Minibinder variants against an exosome protein from unclassified Theionarchaea

Target sequence: MIEIGHITIQTLCHATEKEESVLKALKKLYPTFEKRTVTGYFGNPISIFEATITRTKEIASVVNMMKEHFAAQLKDDLKRRIDKKGNLYIRVDKQELYHGNFVAKDSGEVKITIHIQSYPFRVEDAIRYAEELFGH

Starting binder, 81 residues: MIVLDALNRGLTSPRAAIEYAERVLLERNLDEEPFVVYYRDADGRRMAVRATVRLEEGPDGDPEELTISVVGAEVEPSPLN

The two are predicted to dock like this:
């Protein structure tokens, strides 16, 4: 059985960004985020906004949103986005997202991780599952 | 070795270059690997800072509060033109 175990949505908040604006952009993907702070080497705070989505109904909702907005952009490109552990990585442009545009690109600062799991796990099965999920 | 290109990011000090590296490596979930950041100093010279980033528990052991340490930081002119 192949399934999505969880989805994570994460971005860092830069010192020049207002947290409310970063959250407004993120809320176009999912309604609630937690904030964590990491103290940098020079004492600088680094804010991380993250949602971890584990409930089946919420996973399905996020997947449908991602199909609607990103499927065409991900076509024929999914194999390179999946690691050997079954994590599918999709990066989204944070600035475009704030303006209501859903743009996937490798330099995007919003990271979406879809963890695909199976028993036994085989990465080729995860790749096929992702291709069916986002395929035409 | 993780190579970060910051030559055109306006990061003119080793501190700014290390802070940039911290953010990029956190986004990639990478630590305990050596990195180099190429940047330009205030005089326009090409510079490199080399180090390793580690994630450690904060001073009170709070698992939700982490501290970044930077080990072996060295700053030198970049030999490549």
């Amino acid at each position: 059985m192949i399934e999505i175990g969880h989805i994570t949505i994460q971005t860092l908040c830069h010192a020049t960004e207002k947290e409310e604006s970063v959250l407004k952009a993120l809320k176009k993907l999912y309604p609630t985020f937690e904030k964590r702070t990491v103290t940098g080497y020079f004492g600088n705070p680094i804010s991380i906004f993250e949602a971890t989505i584990t409930r089946t109904k919420e996973i399905a909702s996020v997947v449908n949103m991602m199909k609607e907005h990103f499927a065409a952009q991900l076509k024929d490109d999914l194999k390179r986005r999946i690691d050997k552990k079954g994590n599918l990585y999709i990066r989204v442009d944070k600035q475009e997202l704030y303006h209501g545009n859903f743009v996937a690109k490798d330099s995007g600062e919003v990271k979406i991780t879809i963890h695909i799991q199976s028993y036994p796990f085989r990465v080729e099965d995860a790749i096929r599952y992702a291709e069916e999920l986002f395929g035409h | 070795m993780i190579v970060l290109d910051a030559l055109n990011r306006g990061l003119t000090s080793p501190r700014a270059a290390i802070e940039y590296a911290e953010r990029v490596l956190l986004e990639r979930n990478l630590d305990e690997e050596p990195f180099v950041v190429y940047y330009r100093d205030a005089d326009g010279r090409r510079m490199a800072v080399r180090a390793t980033v580690r994630l450690e528990e904060g001073p009170d052991g709070d698992p939700e509060e982490l501290t970044i340490s930077v080990v072996g930081a060295e700053v030198e002119p970049s030999p490549l033109n």

The site centres on a target strand running from K35 to G40 and the loop after it, which carries the aromatic Y41 and F42. Other target strands contribute hydrophobic L12, I46 and I48, polar N44, and basic R91 and K111. The binder lays helix 1 across this surface and pairs strand 4 with the target's backbone at T39.

All structures and all changes in binding described here come from computation, not measurement. Each variant is made from, and compared with, the best design so far, called the parent.

Variant 1. E64->N changes a binder loop residue that only grazes target R36 and T37. The modelled interface after this change is plausibly more stable. N64 forms a backbone-to-backbone hydrogen bond with target T37, so asparagine may favor a loop shape that extends the strand pairing. The change is carried forward.

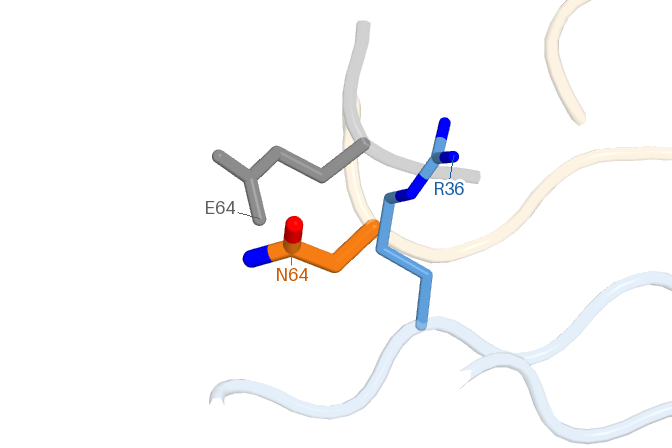
Binder E64->N beside target R36, with the old side chain in gray, the new one in orange and the target in blue. In every panel, a dashed line is a polar contact in that particular model; a bond that most other predictions lack is treated as absent in the text.

Variant 2. E27->Y alters a helix 1 residue that, in the parent, rests against target L12 and hydrogen-bonds through its backbone to target K111. With this change, predicted affinity falls sharply. No reliable pose emerges, but a bulky, uncharged ring probably fits poorly beside the target's R91 and K111. The parent keeps E27.

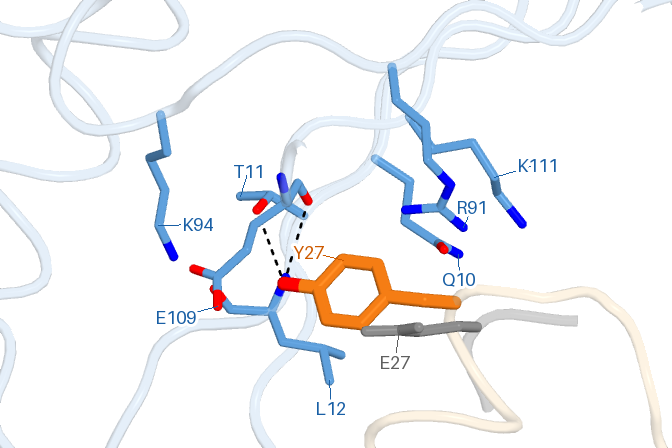
Binder E27->Y among target L12, R91, E109 and K111.

Variant 3. A73->I enlarges a binder loop residue that has no consistent contact with the target. The I73 form is predicted to perform better than the parent. Isoleucine reaches target Y41, likely covering part of a ring that alanine is too short to touch. I73 joins N64 in the parent.

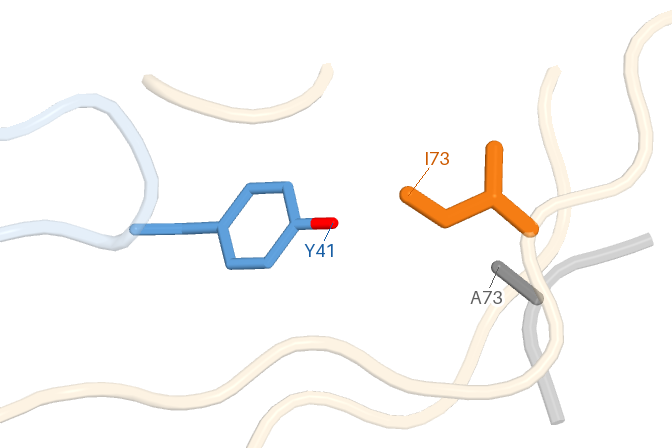
Binder A73->I beside target Y41.

Variant 4. L66->V shortens a strand 4 residue that lies against target V38 and pairs its backbone with target T37 and T39. The computed consequence for complex formation is essentially nil. V66 holds on to V38 and T39, but binder positions 64 and 66 both lose their bonds to T37, and N64 leaves target R36. New packing of binder T67 against T39 may compensate. L66 stays.

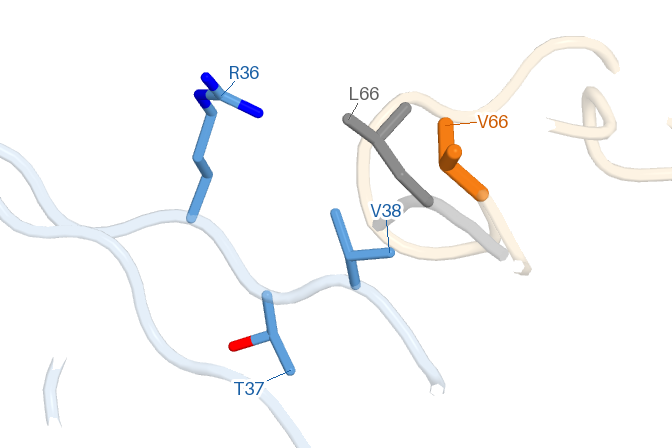
Binder L66->V alongside target R36, T37 and V38.

Variant 5. I68->Y changes the strand 4 residue that covers target V38 and G40 and shares a backbone hydrogen bond with target T39. The interface is predicted to be far less stable, and the binder cannot be placed with confidence. The space over the paired strands is probably too tight for tyrosine. The change is dropped.

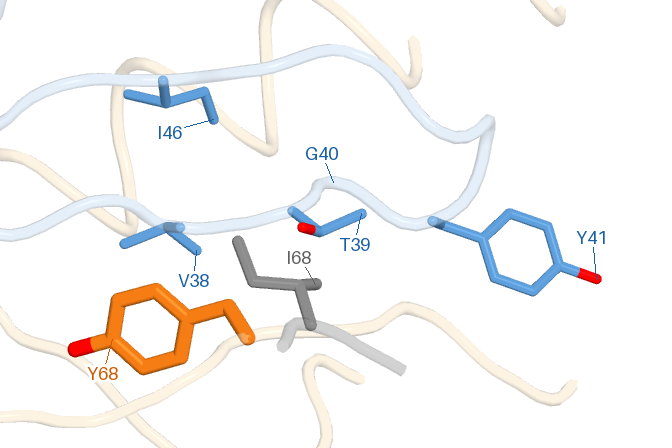
Binder I68->Y laid onto the parent's pose, with target V38, T39, G40, Y41 and I46.

Variant 6. I18->V trims one carbon from a helix 1 residue in contact with target F42. Predicted affinity stays about where it was. Valine still meets F42, which suggests that the smaller branched side chain is enough for this contact. The parent retains I18.

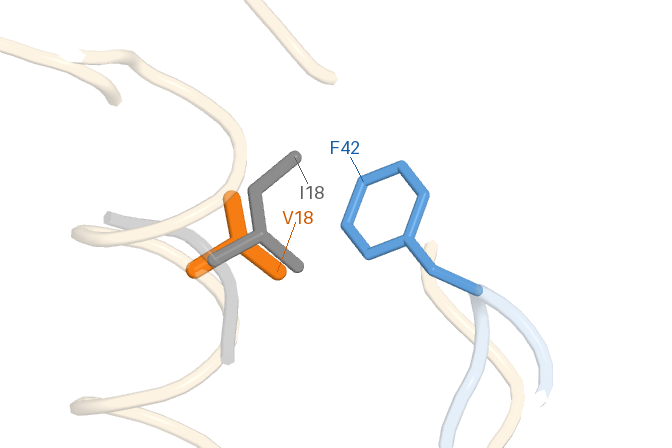
Binder I18->V beside target F42.

Variant 7. R15->L and E22->S come together in helix 1. R15 leans on target F42, while E22 lies over target G40 and hydrogen-bonds to target N44 and the backbone of Y41. The double variant is expected to perform far worse than the parent, and it yields no dependable pose. Serine is probably too short to make glutamate's hydrogen bonds, though this variant cannot separate the two changes. Neither is kept.

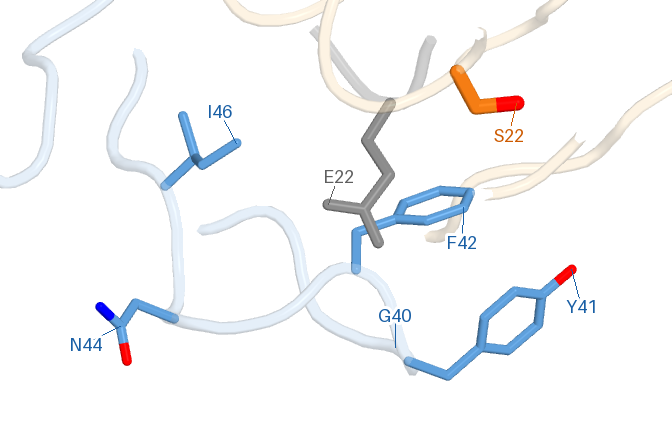
Binder E22->S near target G40, Y41, F42 and N44.

Variant 8. L26->W enlarges the helix 1 residue seated among target L12, V38, I46 and I48. The predicted consequence for complex formation is a large loss. There is no trustworthy pose to inspect, but tryptophan likely overfills a hydrophobic hollow that accommodates leucine. L26 remains.

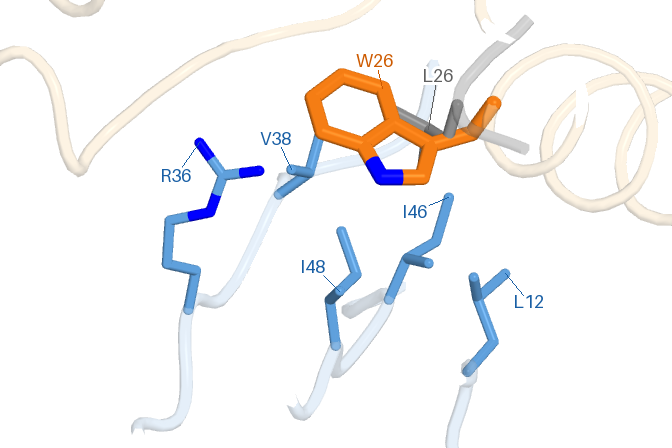
Binder L26->W among target L12, V38, I46 and I48.

Variant 9. E19->A removes most of a helix 1 side chain that rests against target N44. The modelled interface is plausibly less stable. Alanine makes no lasting contact with the target, so the cost may come from losing glutamate's reach or its carboxylate beside the N44 amide. The parent keeps E19.

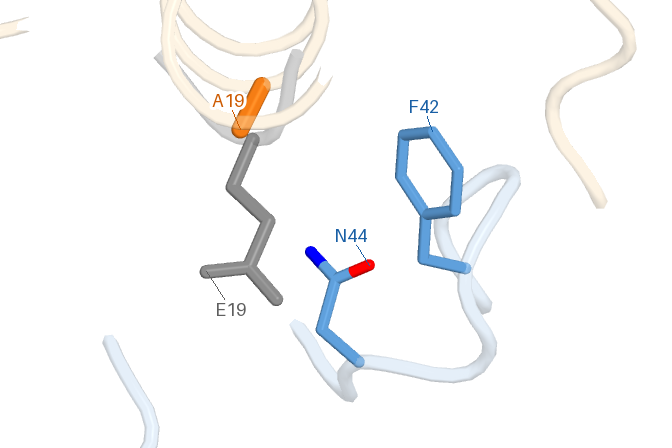
Binder E19->A near target F42 and N44.

Variant 10. R15->E reverses the charge of a helix 1 residue that touches target F42. Computed affinity is roughly unchanged. E15 still lies against F42, suggesting that this contact depends more on the side chain's carbon stem than on its charge. Meanwhile, binder E19 trades its packing on target N44 for a hydrogen bond, and binder E22 loses its own bond to N44. R15 stays.

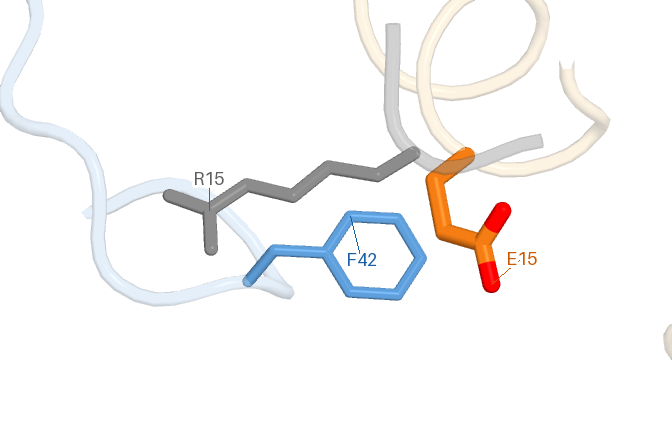
Binder R15->E beside target F42.

Variant 11. E22->L puts a hydrophobic side chain where glutamate covers target G40 and hydrogen-bonds to target N44 and the Y41 backbone. The L22 form is predicted to perform far worse than the parent. Leucine settles against target Y41 and F42, binder R15 and I18 move from F42 to Y41, and binder E19 leaves N44. The new packing apparently cannot replace the polar bonds that position the helix on this loop. The change is not kept.

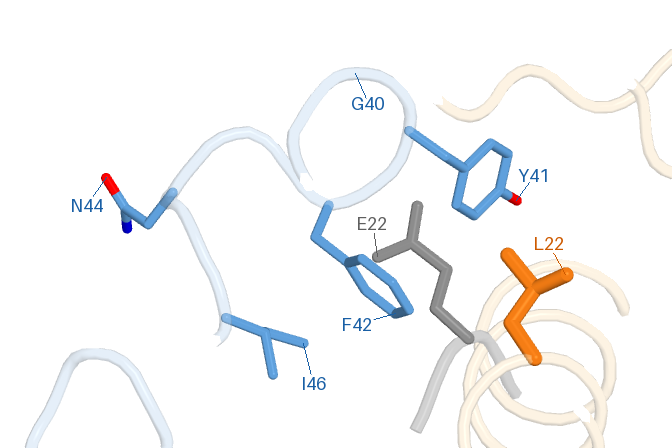
Binder E22->L near target G40, Y41, F42 and N44.

Variant 12. I18->W places a large ring at a helix 1 position that contacts target F42. The computed interface is plausibly less stable. W18 touches both Y41 and F42, and binder E27 gains a salt bridge with target R91, but binder L26 loses target L12. The added bulk may nudge the helix out of its hydrophobic seat, although the contacts alone do not settle this. I18 remains.

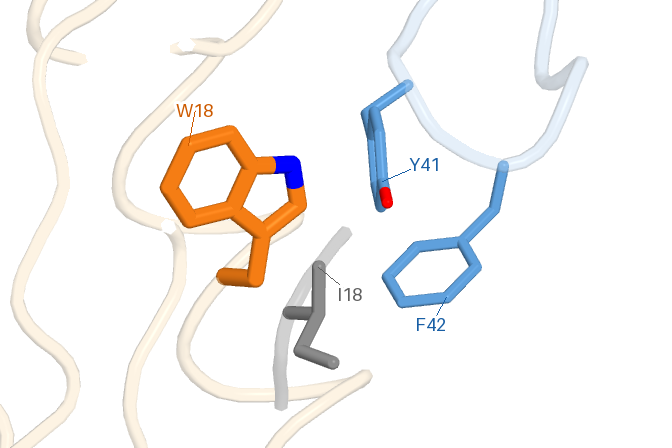
Binder I18->W beside target Y41 and F42.

Variant 13. E19->S substitutes a small polar residue for the glutamate lying against target N44. With this change, predicted affinity falls. S19 only brushes target F42, binder E22 loses its bond to N44, and binder L26 loses target L12. Like alanine, serine seems unable to do glutamate's job at N44. The parent is unchanged.

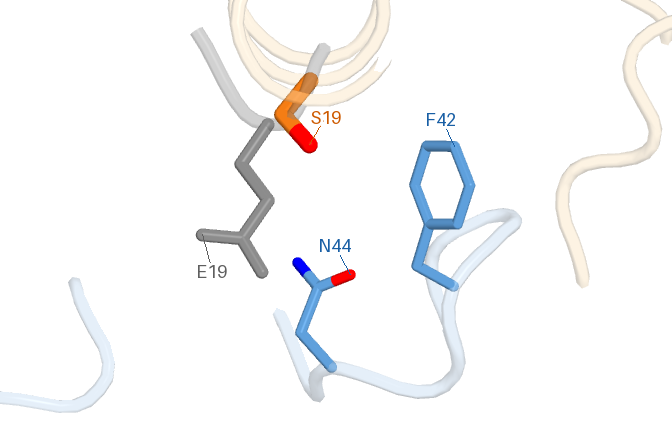
Binder E19->S near target F42 and N44.

Variant 14. L26->F brings a ring smaller than tryptophan's to the position surrounded by target L12, V38, I46 and I48. For complex formation, the prediction is a large loss, with no reliable pose. Both aromatic replacements fare badly, which suggests that size and shape matter here as well as hydrophobicity. L26 is retained.

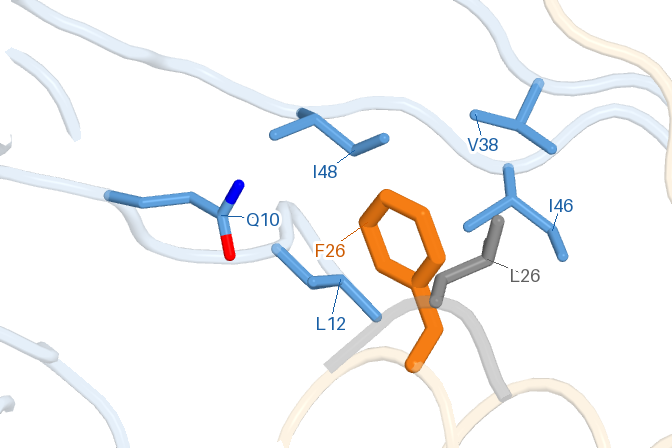
Binder L26->F among target L12, V38, I46 and I48.

Variant 15. R23->S shortens a helix 1 residue that lies against target L12 and H14. The modelled interface is plausibly more stable. Serine makes only glancing contact with those two residues, so no new interaction explains the gain. Removing a long, positive side chain may ease crowding or repulsion near the target's basic residues. S23 is carried forward with N64 and I73.

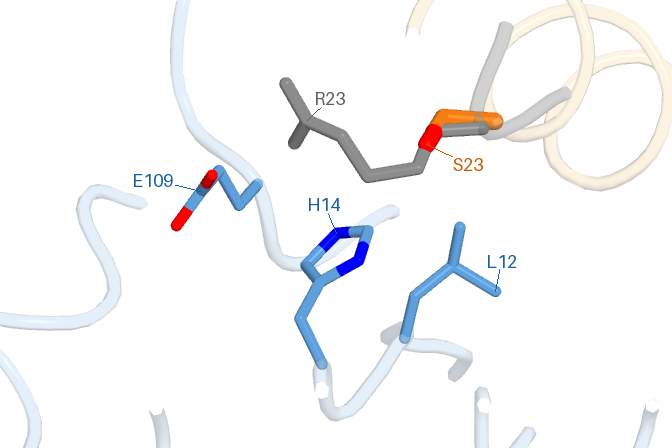
Binder R23->S near target L12, H14 and E109.

Variant 16. E19->R keeps a long side chain at the position touching target N44 but reverses its charge. The binder's predicted affinity falls, even though R19 contacts both N44 and F42 of the target. Taken with alanine and serine, this suggests that reach is not enough and that the acidic group itself is preferred. E19 stays.

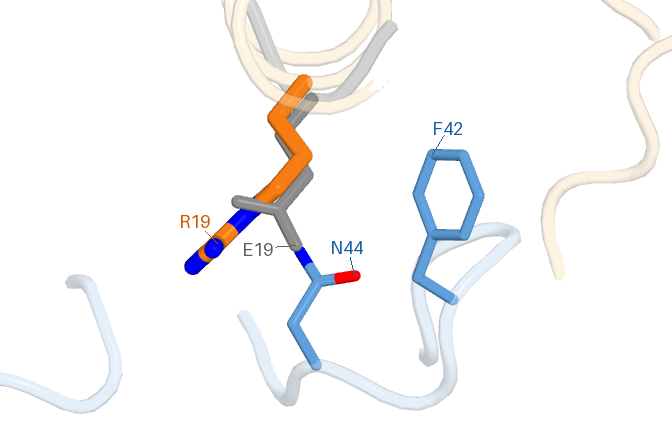
Binder E19->R near target F42 and N44.

Variant 17. E27->Q and N64->Y are made together. E27 touches target L12 and bonds through its backbone to target K111, while N64 rests on target R36 and pairs with the T37 backbone. This form is predicted to perform far worse than the parent, and its pose shifts. Q27 keeps glutamate's contacts and adds hydrogen bonds to target R91 and E109. Y64 keeps R36 but loses T37, binder L66 loses both backbone bonds to the target, and binder I68 leaves target V38. Disrupted strand pairing is the likely cost, though neither change can be blamed alone. Both are dropped.

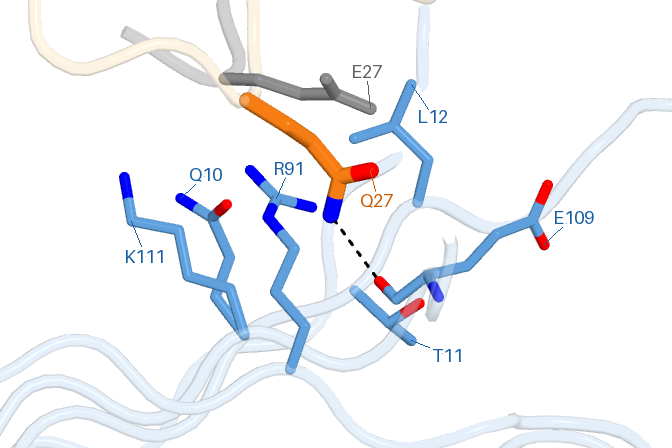
Binder E27->Q among target L12, R91, E109 and K111.

Variant 18. I18->A and E22->R alter two helix 1 residues, the first touching target F42 and the second engaging target G40, Y41 and N44. The computed consequence for complex formation is a large loss, and the pose is undetermined. Arginine's side chain cannot accept hydrogen bonds as glutamate's does, and alanine may fall short of F42, so either or both could be responsible. The parent stands.

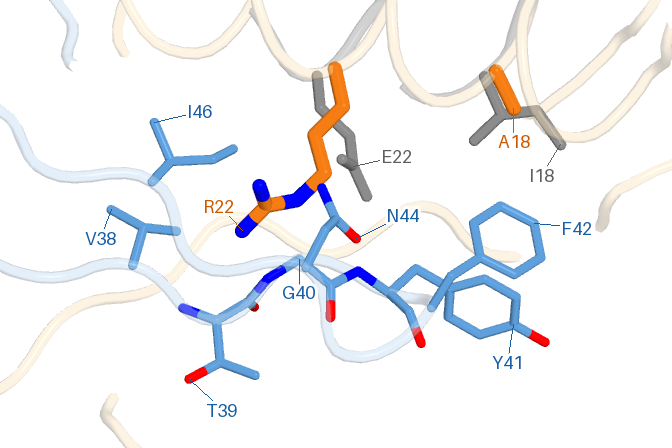
Binder I18->A and E22->R laid onto the parent's pose, with target G40, Y41, F42 and N44.

Variant 19. E27->D shortens the acid that touches target L12 and bonds through its backbone to target K111, and V71->S changes a strand 4 residue with no persistent target contact. The interface is predicted to be far more stable. D27 keeps the K111 bond and trades the L12 contact for a salt bridge with target R91. Binder N29 gains a hydrogen bond to K111, binder I73 loses target Y41, and S71 makes no regular contact. The shorter acid may suit this basic patch, but a contribution from V71->S cannot be excluded. Both changes are kept.

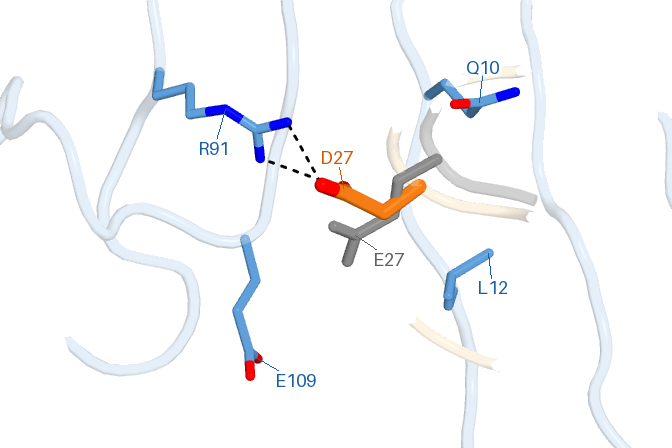
Binder E27->D among target Q10, L12, R91 and E109.

Variant 19 is the best of the series and is predicted to bind far better than the starting design. It carries R23->S, E27->D, E64->N, V71->S and A73->I.

Final binder: MIVLDALNRGLTSPRAAIEYAESVLLDRNLDEEPFVVYYRDADGRRMAVRATVRLEEGPDGDPNELTISVSGIEVEPSPLN

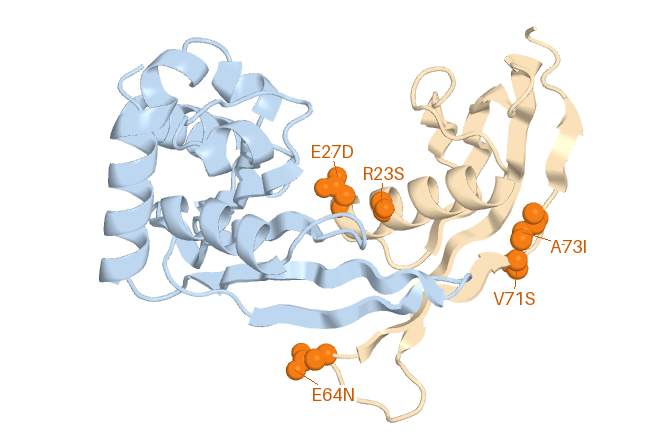
The whole final complex, with the target in pale blue, the binder in pale orange and the side chains that differ from the start as orange spheres.

The predictions favor a binder that pairs its backbone with target T37 and T39, here through N64, L66 and I68, and covers the neighbouring hydrophobic surface with aliphatic side chains. Binder L26 sits among target L12, V38 and I46, binder L55, L66 and I68 gather around V38, and binder V70 meets target Y41. Valine is tolerated at position 66. Isoleucine is favored over alanine at 73 when introduced, although its Y41 contact is absent from the final model.

Along helix 1, the predictions favor glutamate at 22 to bond with the target's Y41 backbone, and glutamate at 19 beside target N44. The contacts with target F42 are more forgiving, accepting arginine or glutamate at binder position 15 and isoleucine or valine at 18. Serine is preferred to arginine at 23. The best design presents D27 and N29 to target R91 and K111, though D27 is assessed only together with S71.

The changes to avoid, on these predictions, are aromatic rings at binder positions 18, 26, 27 and 68, removal of the acids at 19 and 22, and substitutions that pull the paired strands apart.